# A nanobody against the LytTR domain of LytR

The target, the HTH LytTR-type domain of sensory transduction protein LytR from Staphylococcus haemolyticus: LPIEMNERIYVIRKDDITAVSVNNGITTINTTHRTYQTNEPLNYYEKKLSNNTFIKIHRATIINKTHIDSVEHWFNYTYQVTMTSGDKFQVSRSFMKAFKHEIGL

The starting nanobody (VHH): QWQLVESGGGLVQAGGSLRLSCTASGRGFSPANMGWYRQTAGNEREWVAFITGGGGTRYADSVKGRFTISRDNAKNTVYLQMNSLKPEDTAVYYCARGVRFNGGLVPYGYWGQGTPVTVSS

Folding the sequences together gives this model.
């Protein structure tokens, strides 16, 4: 996956990507080594990372299933996911059923 | 997708020992949580033990003190050392990758064929 940041192009292994999320128009790509920030919208990365390995858990978040470490109960009958990197993400209510099915919970 | 191959099962007398192995093909073995499960005919699989990517371990009460789970990340292999075996440990043993939830390990991915263990009295 090529990523342009600060006028440089980084080529990132998809297997090293743990999550992609958008906050206030900035897209963050978490990896096993470092974090990247881009201006591309989430659906751009959804298309580039479309395989059985990545799942959407929030309108603004996709995660790599192979990097999930743990799942915990969270507020309002939702889940918080902790990745093997230690990063935490919330599964929103509208994505809970699909997430449970995908992980086998 | 990972493929998991269990081995090391066999026939052993009560009080004996066996060491099971589970070898994974694929990337990301080192950070993954791995578990052992067992199944008797006509019953659901029961959890036996797990080891986290960081090396933390947990055991079912029925095997605590007798079984030891370990890993060798260089060989993509998880082991289950089974000591002081009892006839009730007779089962087909499976390994699986999993996600930690409620203090246990929820298996994720495909099951292999397993490795049968028979403990005779």
């Amino acid at each position: 996956l090529p990523i342009e940041m600060n006028e440089r192009i980084y080529v990132i292994r998809k297997d090293d990507i743990t999550a992609v999320s958008v906050n206030n128009g900035i897209t963050t790509i978490n990896t096993t080594h470092r974090t990247y920030q881009t201006n591309e919208p989430l659906n751009y990365y959804e298309k580039k990372l479309s395989n059985n390995t990545f799942i959407k858990i929030h309108r603004a978040t996709i995660i790599n299933k192979t990097h999930i470490d743990s799942v915990e109960h969270w507020f309002n009958y939702t889940y918080q996911v902790t990745m093997t990197s230690g990063d935490k993400f919330q599964v929103s209510r509208s994505f809970m059923k699909a997430f449970k099915h995908e992980i086998g919970l | 997708q990972w493929q998991l191959v269990e081995s090391g099962g066999g026939l052993v007398q009560a009080g004996g020992s066996l060491r099971l192995s589970c070898t994974a093909s694929g990337r990301g073995f080192s950070p993954a949580n791995m578990g052992w499960y067992r199944q008797t005919a006509g019953n659901e699989r029961e959890w036996v033990a797990f080891i986290t990517g960081g090396g933390g371990t947990r055991y079912a009460d029925s095997v605590k003190g007798r079984f030891t789970i370990s890993r060798d990340n260089a060989k993509n292999t998880v082991y289950l050392q089974m000591n002081s075996l009892k006839p009730e440990d007779t089962a087909v043993y499976y390994c699986a990758r999993g996600v930690r939830f409620n203090g246990g390990l929820v298996p994720y991915g495909y099951w292999g064929q397993g490795t049968p263990v028979t403990v005779s009295s």

The site includes the target's strand residues Asp69, Ser70, Val71, His73 and Tyr79, the loop from Lys65 to Ile68, and the hydrophobic Ile103 and Leu105. The nanobody's CDR3 lies across this surface, while CDR1 reaches the target's Arg13, Asp15, Asp69 and Thr84. Numbering is sequential along each chain and follows no antibody scheme.

All structures and binding outcomes here are computed estimates that experiments would have to confirm. Each design makes one or more swaps in the reference, the best nanobody so far, and is compared with it.

## Around the target's Asp69 and Asp15

What does R100I+P107A do to the starting nanobody?

The design ranks lower. In CDR3, Ile100 keeps the backbone hydrogen bonds to the target's Asp69 and Val71 but cannot replace Arg100's salt bridge with Asp69. Ala107 loses proline's faint touch on the target's Ile103. The missing charge pair is the likelier cause, although the swaps come together.

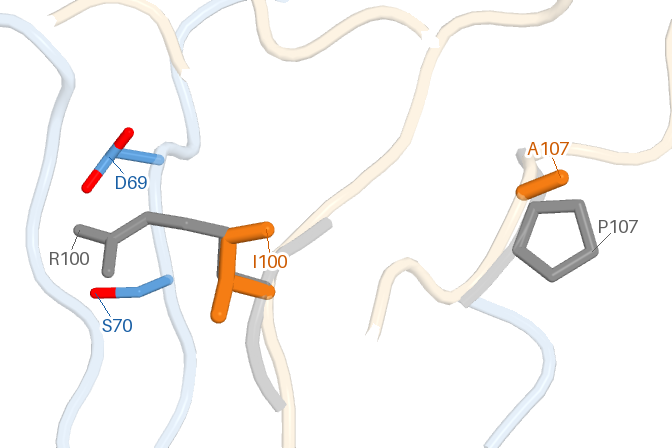
R100I+P107A near the target's Asp69 and Ser70, with old side chains gray, new ones orange and target residues blue. The close-ups each come from a single predicted structure, whose polar contacts are dashed; a bond that most other predictions lack is treated as absent in the text.

How does R27D+V106F fare?

It ranks far lower, with no reliable placement on the target. In the reference, CDR1's Arg27 pairs with the target's Asp15, and CDR3's Val106 rests against its Leu105. Aspartate could repel Asp15 and phenylalanine could crowd Leu105, but neither effect is isolated.

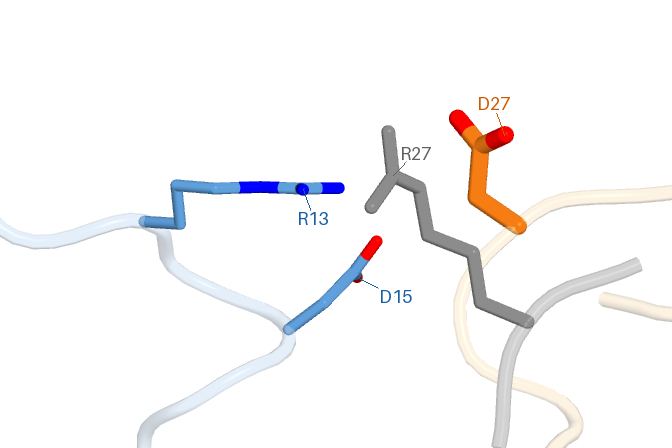
R27D beside the target's Arg13 and Asp15.

## The base of CDR3

What happens with R97H alone?

This design ranks higher and becomes the reference. His97 still lies against the target's Thr66, though without arginine's hydrogen bond to that backbone, and the binder's Tyr110 gains a hydrogen bond to the target's Lys65. Removing a long, positive side chain near a lysine may help, but the contacts offer no clear explanation.

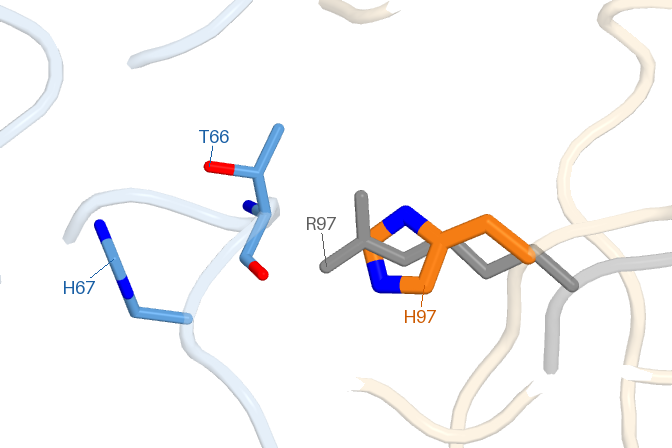
R97H with the target's Thr66 and His67.

Where does R27S+H97L+Y108L land?

It ranks higher, and all three swaps carry forward. Ser27 hydrogen bonds to the target's Asp16 and removes a positive charge close to its Arg13. Leu97 keeps the contact with Thr66. Leu108 only grazes the target, giving up tyrosine's packing and its hydrogen bond to the Lys65 backbone. Relief of charge repulsion plausibly contributes, though no single swap can take the credit.

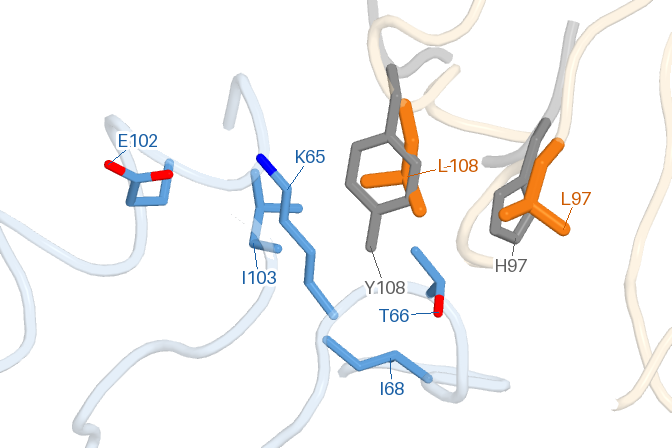
H97L+Y108L among the target's Lys65, Thr66, Ile68, Glu102 and Ile103.

## CDR1 and the middle of CDR3

What comes of P31F+L97R+F101L?

The result ranks far lower, and its binding position is uncertain. Phe31 adds bulk where CDR1's proline meets the target's Thr84, and Arg97 returns a charge beside its Thr66. Leu101 removes the ring that sits against the target's Val71, Tyr79 and Leu105. Any of these could disturb the fit.

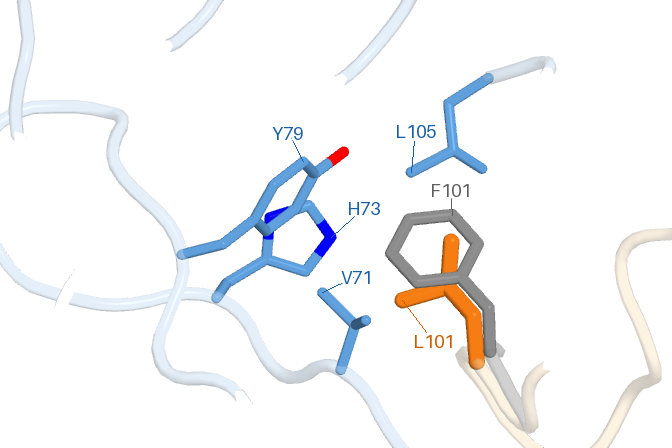
F101L with the target's Val71, His73, Tyr79 and Leu105.

How does S27R+N33I+R100I compare with the reference?

It ranks far lower, and no dependable complex emerges. In the reference, Asn33 hydrogen bonds to the target's Asp69 while Arg100 forms a salt bridge with it. Isoleucine side chains can do neither, which probably leaves that acid short of polar partners. Arg27 may also revive the repulsion with the target's Arg13.

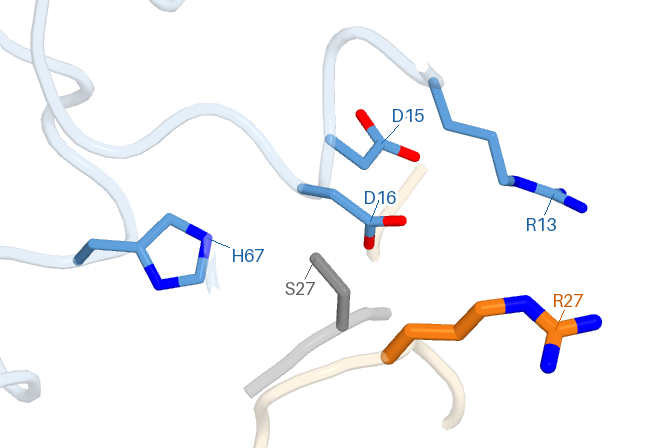
S27R near the target's Arg13, Asp15, Asp16 and His67.

What about P31N+F101M?

The pair ranks higher, giving a new reference. Asn31 sits against the target's Thr84, as proline does. Met101 retains phenylalanine's contacts with the target's Val71, Tyr79 and Leu105 and also reaches His73. A flexible, unbranched hydrophobic chain may settle into this patch more easily than a rigid ring, although Asn31 could share in the gain.

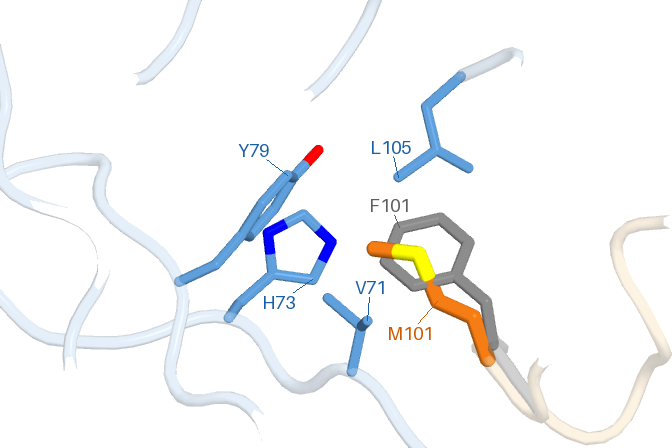
F101M against the target's Val71, His73, Tyr79 and Leu105.

Where does S27R+M101I+L108Y rank?

Far lower, with no trustworthy binding position. The swaps remove Ser27, which hydrogen bonds to the target's Asp15 and Asp16, and enlarge Leu108, which now packs against its Ile103. Isoleucine at 101 branches near the backbone and may lack methionine's reach. Their separate effects cannot be told apart.

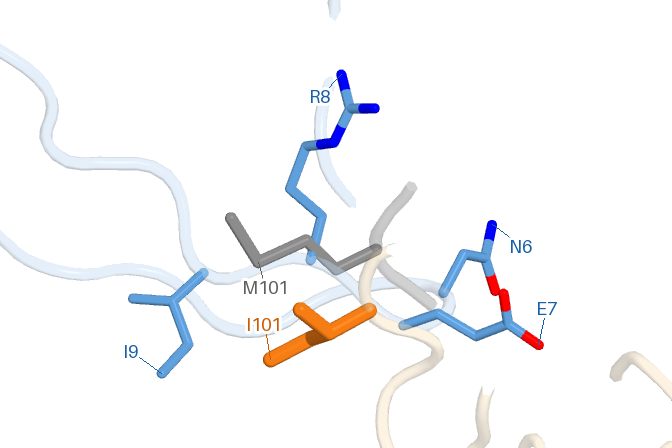
M101I, with the old binder laid onto the new pose, near the target's Asn6, Glu7, Arg8 and Ile9.

## Around the target's His67 and Ile103

What does G28T do by itself?

The swap ranks lower. Gly28 in CDR1 brushes the target's His67, whereas Thr28 finds no steady partner. Neighboring Ser27 changes how it meets the target's Asp15 and loses its hydrogen bond to Asp16. Glycine may permit a loop shape that threonine resists, and new hydrogen bonds to the target's Asn52 apparently do not compensate.

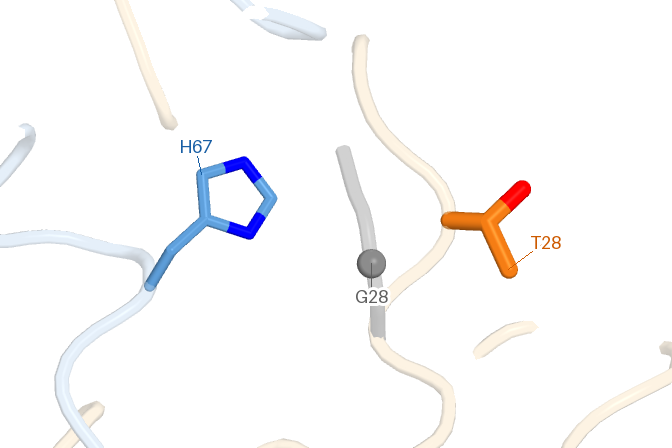
G28T beside the target's His67.

How does the CDR3 stretch V106S+P107Y+L108E perform?

This design ranks far lower and cannot be placed with confidence. In the reference, Val106 and Leu108 together cover the target's Ile103 and Leu105. Polar serine and charged glutamate are probably poor partners for that oily surface, and replacing Pro107 with tyrosine may also alter the loop.

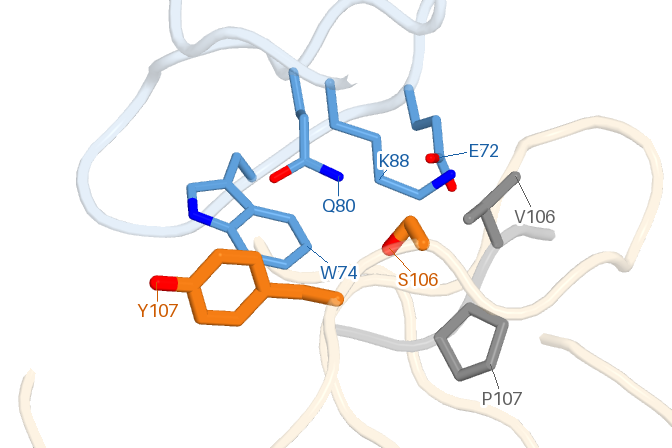
V106S+P107Y, with the old binder laid onto the new pose, near the target's Glu72, Trp74, Gln80 and Lys88.

What is the effect of N31T+G98V+V106I?

The combination ranks lower. Ile106 keeps valine's contacts with the target's Ile103 and Leu105, and Val98, like glycine, only skims its Ile68. Thr31 has less contact with the target's Thr84, however, and the binder's Val99 slips off Val71. This looser packing may outweigh a new hydrogen bond from the binder's Asn102 to the target's His73.

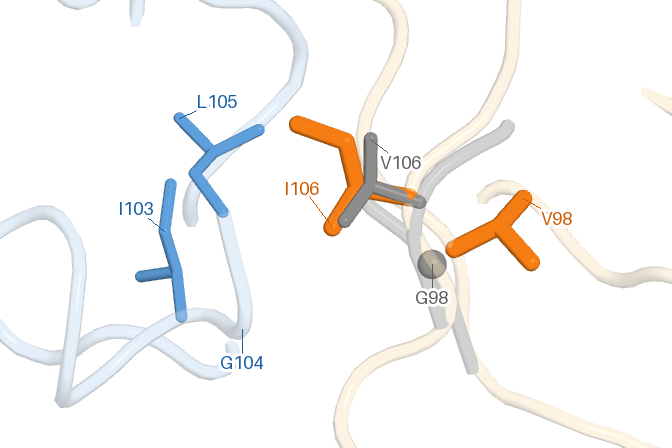
G98V+V106I with the target's Ile103, Gly104 and Leu105.

## The target's strands and their surroundings

What follows from N33K+M101Q+L108W?

It ranks far lower, leaving the bound arrangement unresolved. Lys33 could in principle attract the target's Asp69, but may be too long to reproduce asparagine's hydrogen bonds. Gln101 brings a polar amide to a largely hydrophobic patch, and Trp108 may be too bulky beside the target's Ile103.

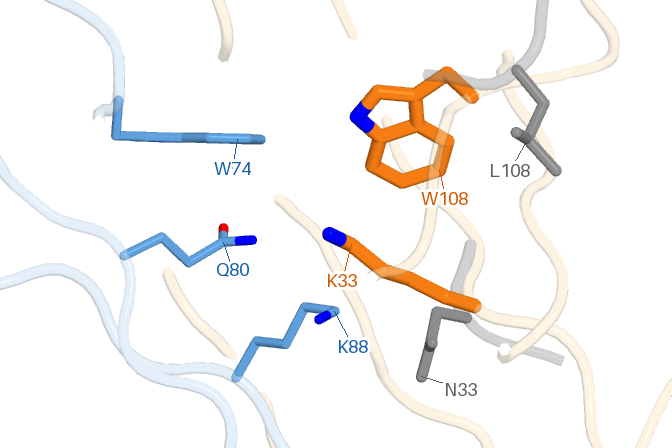
N33K+L108W, with the old binder laid onto the new pose, near the target's Trp74, Gln80 and Lys88.

How does G28Q+M101Y turn out?

This pair ranks lower. Gln28 gains packing against the target's Thr32 and His67, and Tyr101 hydrogen bonds to its His73 and Tyr79. Meanwhile the binder's Ser27 loses its hold on Asp15 and Asp16. Both replacements of Gly28 thus coincide with disruption at Ser27, suggesting that glycine helps position its neighbor, although Tyr101 may carry a cost too.

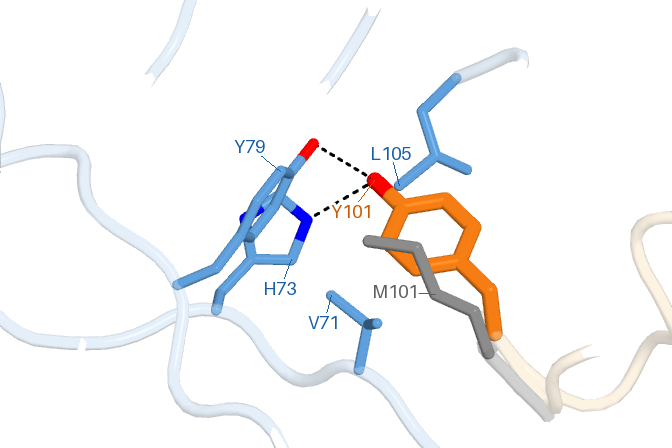
M101Y with the target's Val71, His73, Tyr79 and Leu105.

What does P107A do on its own?

It ranks about level with the reference, so proline stays. Either residue makes only glancing contact with the target's Ile103. This tolerance points to R100I as the costly half of R100I+P107A, though that design has a different background.

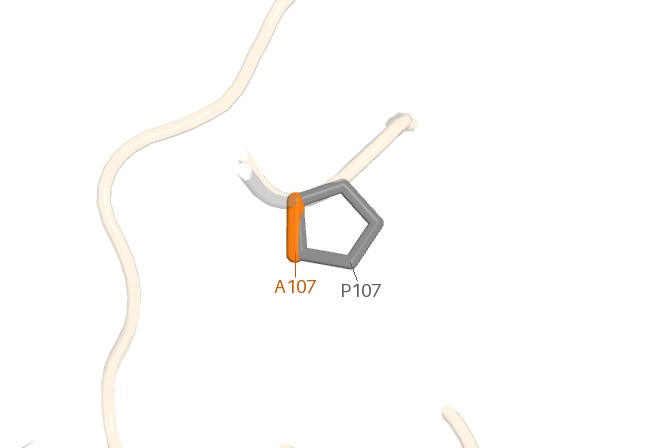
P107A, with no target residue close enough to be drawn.

Where does N33Y+R100H+M101Q stand?

The design ranks far lower, and its docking is unreliable. It replaces both side chains that bond to the target's Asp69 and makes position 101 polar. Tyrosine is much larger than asparagine, and histidine is shorter than arginine and mostly uncharged, so the network around Asp69 probably cannot form.

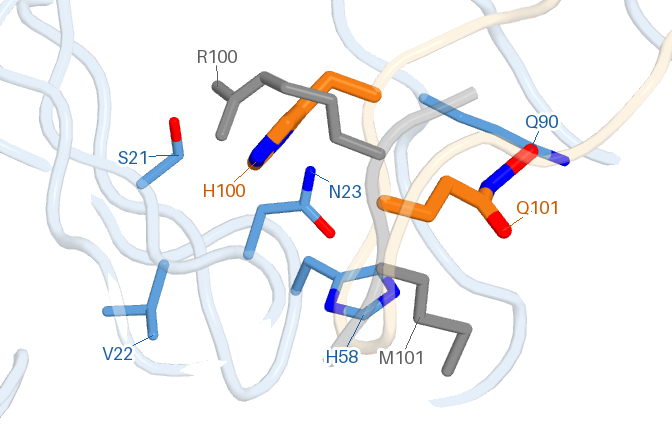
R100H+M101Q, with the old binder laid onto the new pose, near the target's Ser21, Val22, Asn23, His58 and Gln90.

## The whole interface

The best design carries R27S+P31N+R97L+F101M+Y108L and ranks far higher than the start, with a confidently predicted interface.

Its sequence: QWQLVESGGGLVQAGGSLRLSCTASGSGFSNANMGWYRQTAGNEREWVAFITGGGGTRYADSVKGRFTISRDNAKNTVYLQMNSLKPEDTAVYYCALGVRMNGGLVPLGYWGQGTPVTVSS

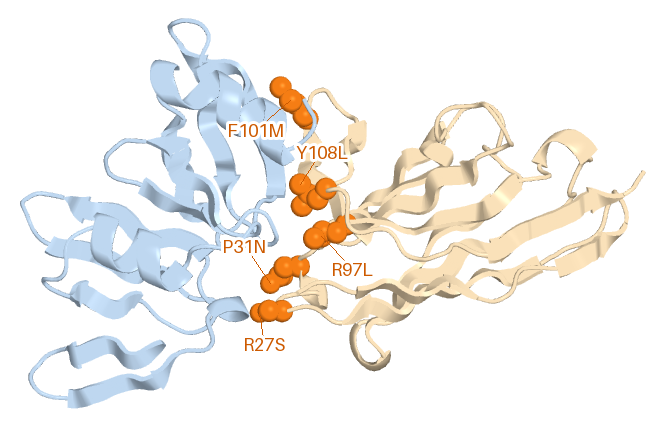
The final complex, with the target pale blue, the binder pale orange and side chains that differ from the start as orange spheres.

What does this target want from a binder?

The predictions favor polar partners for the target's Asp69: hydrogen bonds from Asn33 and a salt bridge from Arg100, whose backbone also pairs with the target's strand. Around these they favor moderately sized hydrophobic side chains. The binder's Leu97 meets Thr66, Val99 lies on Ile68, Ser70 and Val71, and flexible Met101 spans Val71, His73, Tyr79 and Leu105. Its Val106 and Leu108 cover the patch at Ile103 and Leu105. In CDR1, the favored arrangement has small, polar Ser27 facing the target's Asp15 and Asp16, glycine at 28, and Asn31 against the target's Thr84.

The predictions disfavor removing the partners of Asp69, replacing Gly28, placing a charge at 27 or arginine at 97, and putting polar or bulky residues at 101, 106 or 108. Most of these preferences are inferred from combined swaps, so they are firmer for the interface as a whole than for any single position.